Designing a nanobody against an AA1-like domain protein

How can one binder suit a surface where acidic and basic side chains lie among leucine, proline and aromatic rings? Charges are costly to bury without a partner, while nonpolar patches call for a close fit. This is the problem posed by a site on an AA1-like domain-containing protein from Mycosphaerellaceae.

The target sequence: MRVTSLVSSLALLGVTSCAHPHHRARAAQSGNPDLEITKLIIDRVRNGNTTISFRLYNPDPLSGANATCTSTWVSTTKGNPQGDYELCGESKFAWAFDTYNDINNFTLNVEDRFTDPAVGDPPYDQVTVFGIAIFNKTNLVCEAMGDASCGIPNDTIVEAPIYATTA

The starting nanobody: QVQLVESGGGLVQAGGSLRLSCAASGFSFRIYVMAWYRQAPGKEREWVAAIDTVDGDTKYADSVKGRFTISRDNAKNTVYLQMNSLKPEDTAVYYCYVNSRPDYWGQGTQVTVSA

This is the structural model for those sequences.
Amino acid sequence: MRVTSLVSSLALLGVTSCAHPHHRARAAQSGNPDLEITKLIIDRVRNGNTTISFRLYNPDPLSGANATCTSTWVSTTKGNPQGDYELCGESKFAWAFDTYNDINNFTLNVEDRFTDPAVGDPPYDQVTVFGIAIFNKTNLVCEAMGDASCGIPNDTIVEAPIYATTA
Amino acid sequence: QVQLVESGGGLVQAGGSLRLSCAASGFSFRIYVMAWYRQAPGKEREWVAAIDTVDGDTKYADSVKGRFTISRDNAKNTVYLQMNSLKPEDTAVYYCYVNSRPDYWGQGTQVTVSA
Repeated sequence: MRVTSLVSSLALLGVTSCAHPHHRARAAQSGNPDLEITKLIIDRVRNGNTTISFRLYNPDPLSGANATCTSTWVSTTKGNPQGDYELCGESKFAWAFDTYNDINNFTLNVEDRFTDPAVGDPPYDQVTVFGIAIFNKTNLVCEAMGDASCGIPNDTIVEAPIYATTA
Repeated sequence: QVQLVESGGGLVQAGGSLRLSCAASGFSFRIYVMAWYRQAPGKEREWVAAIDTVDGDTKYADSVKGRFTISRDNAKNTVYLQMNSLKPEDTAVYYCYVNSRPDYWGQGTQVTVSA
């Protein structure tokens, strides 16, 4: 073939046209960083409501979002208390129970939608990352004296590893 | 069941205006990006405009910027496309799109702009 093969080898070393899709968090940091959950508390008032609250953070420099996620439901609700994903405040974070057995045994699906110019021009520059985090007796501290409360210890970060992304 | 239903298409003379509507149901409307695409006969479907239903941020293709306006009414789960100063080259089937999981497309509504 032609000389371009040698130049192409150098050009293929990441100095070329791939328009920095190779510079996404995955290319630079082996994929998207885990989402981080802190300050998780879930409180059940037996003859009242159960409330969950946690902070969600995306350490990806393209996002840096940080918000509080909450929900409230009647404590006698059977099964999963949610019907769909819920937004975390005015952020683009959303979350849902993947599973919900009780206040001491549940799994959270968490997601962040953010702009990554390297994946394309609008509207193809929107990326959603999806993380999952498991909560049970290994990472929750619970108190139960009629009403009940579970939470992660202060200053603890629970990682939600990314299992899927969409653009 | 996710549904996107477009309406408001029709025949209009060049320089005229039309307003398209996309009524959405079966998903959490306020979480996603919604967009309009269009497809002229023999051409690939092309993006026209997008709106982030969370913060209301809008984006437009260069070919429609300044003439088309995308907006939303979260209470009605509806996205609109106001099309002003229409040109014959705007003739196409217009599709509503949502980037949900999985993503969904509407059935389309025909817009025809006569010279």

Every structure and every effect on binding here is computed by a predictive model, not measured. Residues are numbered sequentially along each chain, without an antibody numbering scheme.

At the start, the binder's CDR1 loop lies against target D84, Y85 and L87, while CDR2 pairs aspartates with target K92 and R113. CDR3 reaches target E111 and F130, and the framework meets the target loop from P122 to Y124. Each mutant is made from and compared with the template, meaning the best design so far. All changes are in the binder.

1. What does V54F+Y97E do to the starting design? Prediction: Predicted affinity increases. In CDR2, V54 rests on target L87 and K92, and the larger F54 extends this contact to E90 and S91. Position 97, at the base of CDR3, has no consistent partner before or after. As the binder shifts, its R30 gains target L87 and a salt bridge to E90, while its R101 loses the bridge to target E111 and reaches T166. The ring's wider coverage is a likely benefit, though the changes are not separated. This mutant becomes the template.

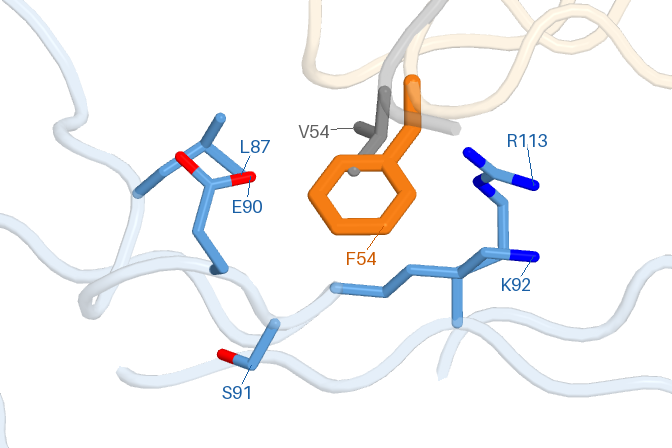
V54F is shown with the old side chain in gray, the new one in orange, and target L87, E90, S91, K92 and R113 in blue. Dashes in these pictures mark polar contacts in a single prediction; some don't hold up in repeat predictions, and the text doesn't count them.

2. How does S28R+R101T fare? Prediction: Predicted affinity decreases sharply, and no reliable binding position emerges. In the template, S28 of CDR1 hydrogen-bonds to target D84 and the Y85 backbone, and R101 of CDR3 lies on target F130 and T166. Arginine may be too long for the first site despite the nearby acid, and threonine too short for the second.

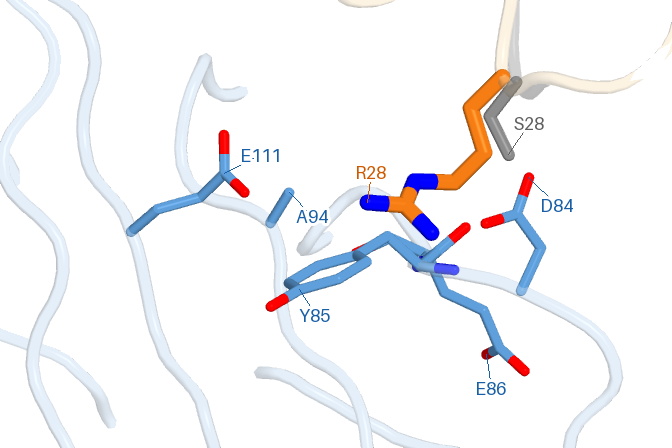
S28R is overlaid on the template's pose near target D84, Y85 and E86.

3. What follows from R30K+D52N? Prediction: There is a large decrease in predicted affinity, with the binder's placement left uncertain. Lysine keeps the charge that R30 offers target E90, but lacks arginine's broad, flat end group. Asparagine keeps the shape of D52 in CDR2, but lacks the charge that pairs with target K92 and R113. Either loss could be responsible.

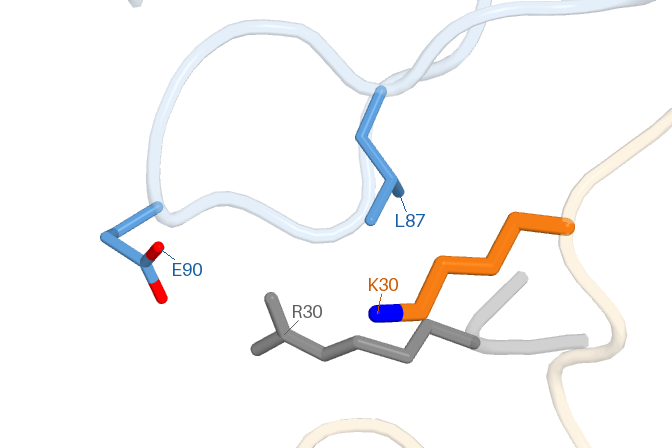
R30K is laid onto the template's pose beside target L87 and E90.

4. Suppose two side chains each grow by a carbon, as in V33L+D52E? Prediction: Predicted affinity decreases greatly, and the complex cannot be modelled with confidence. In the template, V33 of CDR1 sits against target R113 and Q126, and binder D52 engages that same arginine. Both changes preserve chemical character, which suggests that room around target R113 is limited.

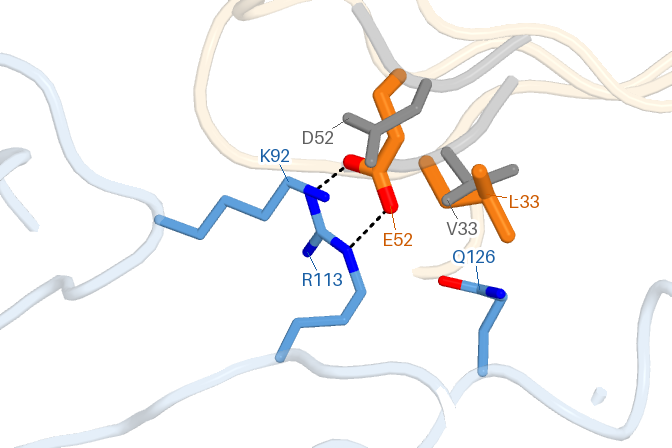
V33L+D52E appears with target K92, R113 and Q126.

5. Where does R30K+F54M lead? Prediction: It brings a steep decrease in predicted affinity and no dependable pose. Binder R30 and F54 both meet target L87 and E90 in the template. Lysine and methionine replace flat groups with narrow, flexible chains, which may cover this loop less well.

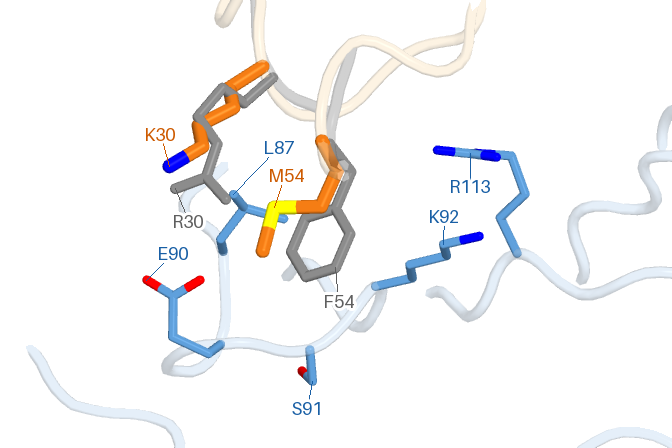
R30K+F54M is superimposed on the template's pose near target L87, E90, S91 and K92.

6. What should we expect of S28R+V33W? Prediction: Predicted affinity decreases markedly, and the model cannot settle the binder in place. Arginine again displaces the small serine that bonds to target D84, while tryptophan brings a double ring to valine's spot against target R113 and Q126. Crowding is plausible at either site.

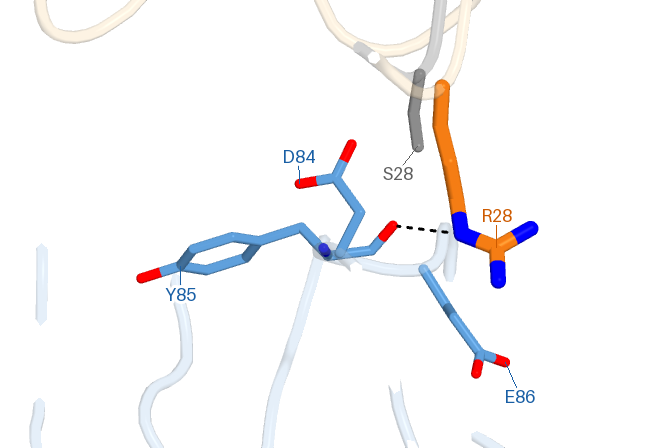
S28R is drawn with target D84, Y85 and E86.

7. And what of S28H+D103I? Prediction: This pair increases predicted affinity. Serine's hydrogen bonds to target D84 and Y85 give way to a histidine that bonds to E86 and rests on E86 and L87. Binder I31 also gains target E86, while binder R30 leaves L87. In CDR3, D103 has no regular partner and I103 only grazes target H20. A compact polar ring seems suited to the mixed surface of target E86 and L87, although removing the charge at 103 may also help. Both changes enter the template.

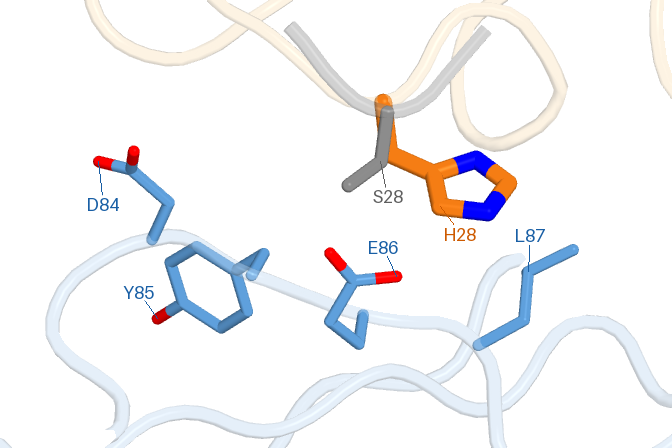
S28H is shown beside target D84, Y85, E86 and L87.

8. How does the template respond to H28V+D52Q? Prediction: Its predicted affinity decreases sharply, leaving no trustworthy pose. A valine side chain cannot make histidine's hydrogen bond to target E86, and neutral glutamine cannot form salt bridges with target K92 and R113. The cost may come from either loop or both.

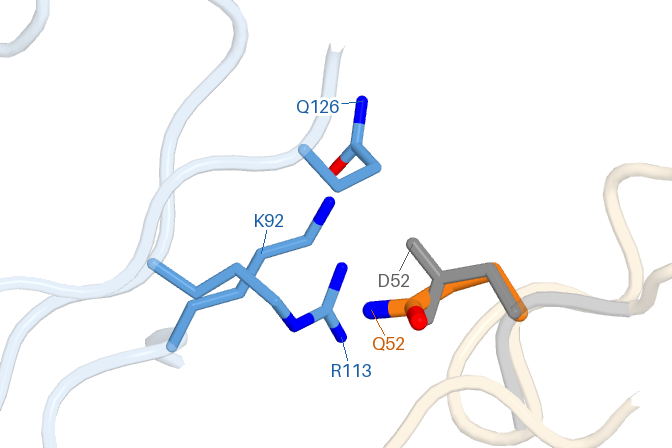
D52Q is overlaid on the template's pose with target K92, R113 and Q126.

9. What if two isoleucines turn polar, in I31N+I103T? Prediction: A large decrease in predicted affinity follows, and the binding geometry becomes uncertain. In the template, I31 of CDR1 nestles among target Y85, E86, L87 and A94, with its backbone bonded to R113. Binder I103 merely brushes the target, so a polar amide in the niche at 31 is the likelier cause.

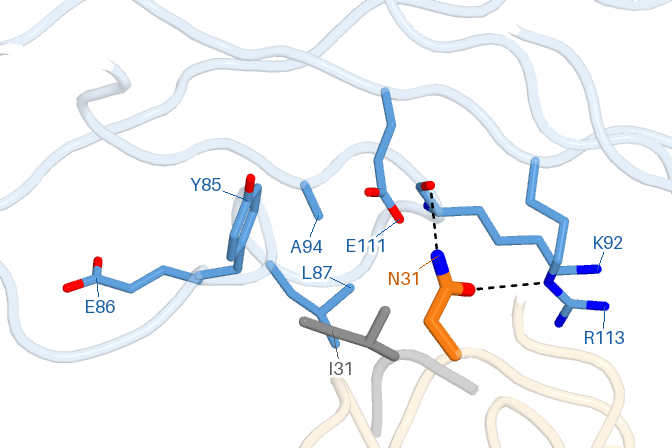
I31N appears among target Y85, E86, L87, A94 and R113.

10. What happens when K59W+R101F exchanges two positive charges for aromatic rings? Prediction: Predicted affinity increases. In CDR2, K59 touches target P122, whereas W59 also covers P123 and Q126. F101 keeps arginine's contacts with target F130, A164 and T166 and adds Y163. The binder repositions, bringing its Y32 onto target E111, its A50 onto P123 and its D55 into a salt bridge with K92, while its H28 loses the hydrogen bond to E86. Aromatic faces generally fit well against prolines and other rings, so either change may contribute. Both are carried forward.

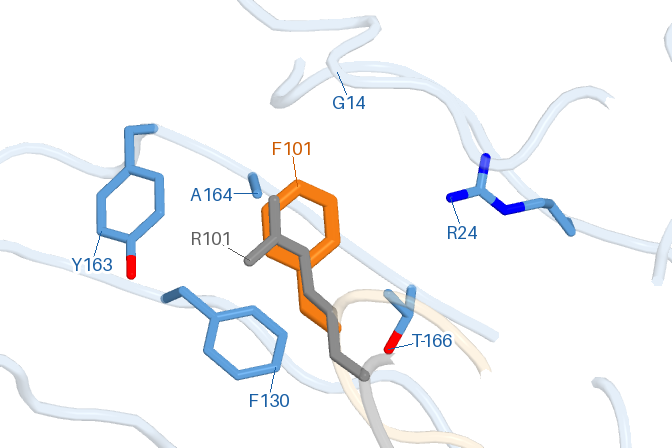
R101F is drawn with target residues including F130, Y163, A164 and T166.

11. Within CDR3, what comes of N99Q+S100D? Prediction: Predicted affinity decreases heavily, with no convincing placement of the binder. In the template, N99 hydrogen-bonds to the backbone of target A167, and S100 skims target F130 and T166. A longer amide could misalign that bond, and aspartate could leave an unpaired charge near the aromatic patch.

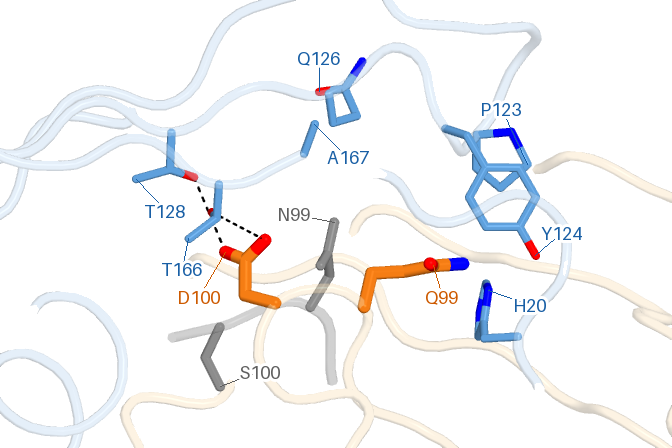
N99Q+S100D is shown with target residues including Q126, T128, T166 and A167.

12. Which way does I31V+D52L move the design? Prediction: The result is a large decrease in predicted affinity. In an altered pose, V31 holds none of isoleucine's contacts. L52 touches target R113 but cannot reproduce the salt bridges to it and K92, and binder V33 loses R113. Leucine probably covers a positive charge without compensating it, though the shorter residue at 31 may share the blame.

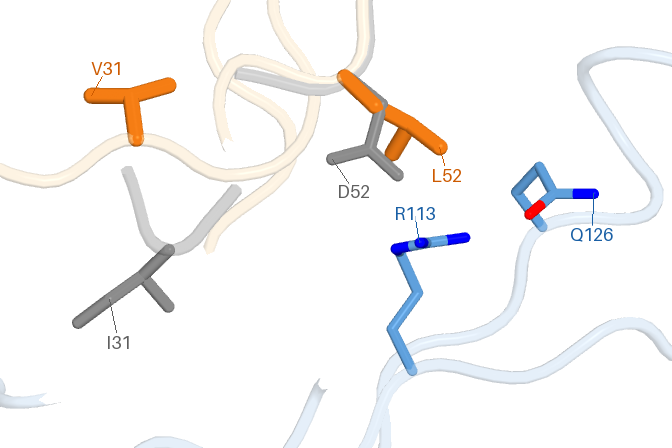
I31V+D52L is shown near target R113 and Q126, with the template laid onto the mutant's pose.

13. What is the effect of F101Y+P102V? Prediction: An increase in predicted affinity results. Y101 stays on target F130, Y163 and A164 but gives up T166, and neither proline nor valine at 102 keeps a hold on the target. These contacts do not explain the gain. The mutant becomes the new template.

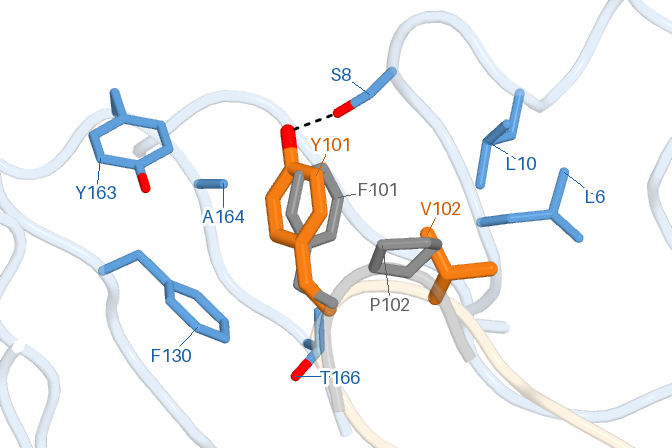
F101Y+P102V appears with target residues including F130, Y163, A164 and T166.

14. Now shrink one side chain and enlarge another: what does I31V+Y101W give? Prediction: Predicted affinity decreases steeply. W101 meets the same target residues as tyrosine, while V31 keeps target L87, A94 and the backbone bond to R113 but loses Y85 and E86. The binder moves, gaining target P21 and H22 through CDR3 as its H28 leaves L87 and its Y32 leaves E111. An underfilled niche at 31 or an oversized ring at 101 could be unseating CDR1.

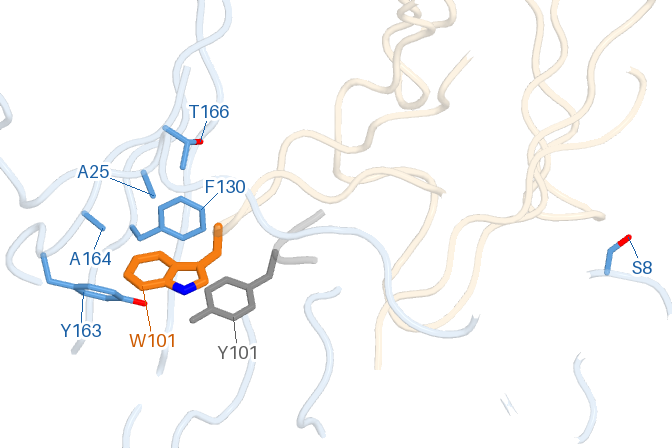
Y101W is drawn near target F130, Y163, A164 and T166.

15. How does D55E+Y101S compare with the template? Prediction: It greatly decreases predicted affinity. In CDR2, E55 preserves the salt bridge to target K92, but S101 retains only target F130, losing Y163 and A164. The pose changes, and despite new backbone hydrogen bonds, binder I31 parts from target Y85 and E86, and binder V33 from R113. The missing ring is the more apparent cause, although it is not tested alone.

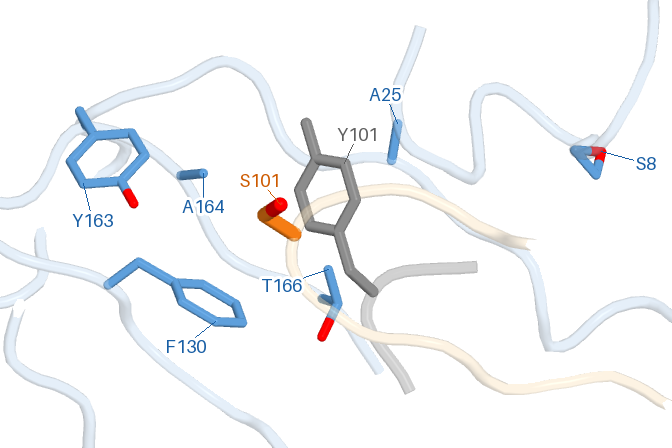
Y101S is shown near target F130, Y163, A164 and T166.

16. In CDR1, what does R30M+I31P bring? Prediction: Predicted affinity decreases by a wide margin. M30 leans on target L87 in place of arginine's salt bridge to E90. P31 keeps target L87 and the backbone bond to R113 and adds K92, but loses Y85, E86 and A94. The new contacts apparently do not make up for the lost charge pair and isoleucine's fit.

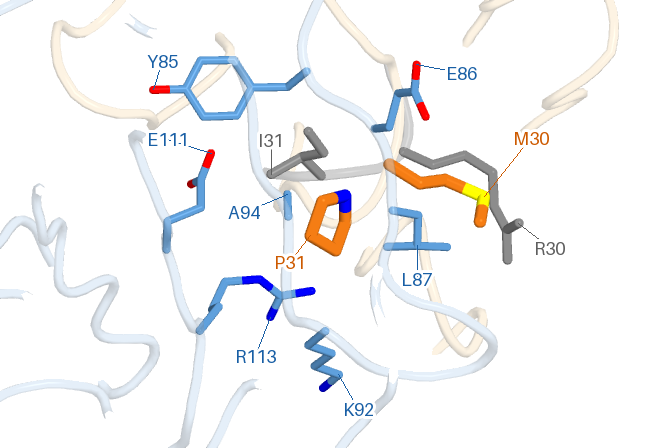
R30M+I31P appears among target Y85, E86, L87, K92, A94 and R113.

17. What would S100D+V102T do? Prediction: Here predicted affinity decreases strongly. S100 only brushes target T166 and V102 has no lasting partner, and neither replacement finds one. Yet the binder moves, separating its R30 from target E90 and its I31 from Y85. The local contacts offer little explanation, though an effect on the shape of CDR3 is possible.

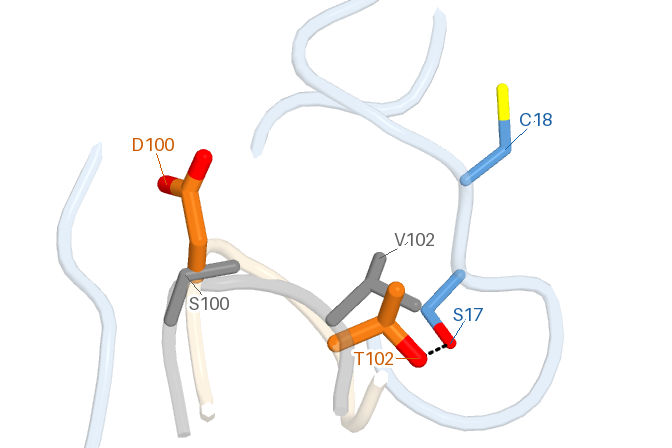
S100D+V102T is shown near target S17 and C18, with the template laid onto the mutant's pose.

18. How does I31T+D52W turn out? Prediction: Predicted affinity decreases sharply, and no credible pose remains. Threonine is smaller and more polar than the isoleucine lying against target Y85, L87 and A94. Tryptophan puts neutral bulk where aspartate pairs with target K92 and R113. Either mismatch could disrupt the interface.

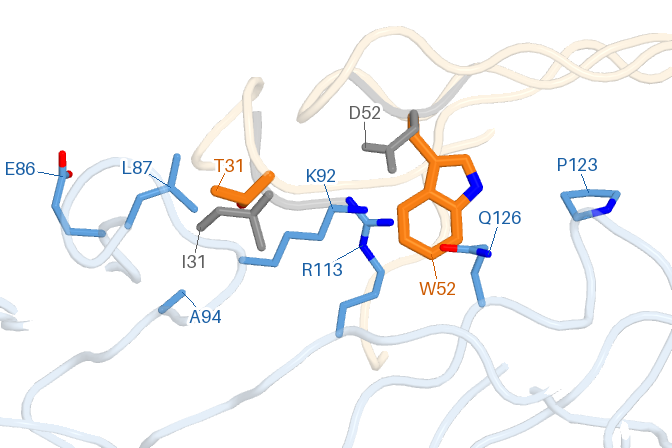
I31T+D52W is overlaid on the template's pose near target L87, K92, A94 and R113.

The best design overall is mutant 13, which differs from the start by S28H+V54F+K59W+Y97E+R101Y+P102V+D103I. Its predicted affinity is far higher than that of the starting nanobody, and its interface is modelled with confidence.

Its sequence: QVQLVESGGGLVQAGGSLRLSCAASGFHFRIYVMAWYRQAPGKEREWVAAIDTFDGDTWYADSVKGRFTISRDNAKNTVYLQMNSLKPEDTAVYYCEVNSYVIYWGQGTQVTVSA

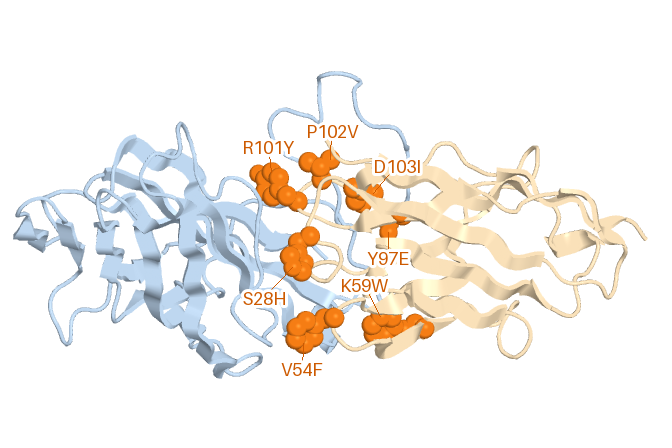
The whole final complex is shown with the target in pale blue, the binder in pale orange, and side chains that differ from the start as orange spheres.

So what does this target want from a binder? Every mutant carries two changes, so preferences at single positions are inferences. For the charged part of the site, the predictions favor partners of matching charge and reach: binder D52 with target K92 and R113, an acid at 55 near target K92, and binder R30 opposite target E90. Alongside these, they favor snug aliphatic side chains, with binder I31 among target Y85, L87 and A94, and binder V33 against target R113 and Q126.

Around this core, the predictions favor rings on the binder: histidine at 28 on target E86 and L87, phenylalanine at 54 over the loop from L87 to K92, tryptophan at 59 on P122 and P123, and tyrosine at 101 against F130 and Y163. Binder N99 adds a hydrogen bond to the target backbone. Binder E97, V102 and I103 make little or no contact, and their own contributions are unknown.

The predictions disfavor every mutant that replaces binder R30, I31 or D52 or enlarges V33, even when the change looks conservative. They also argue against arginine at 28, aspartate at 100, and either a small side chain or tryptophan at 101. Overall, they favor keeping the charge pairs and aliphatic core intact while covering the surrounding surface with rings of fitting size.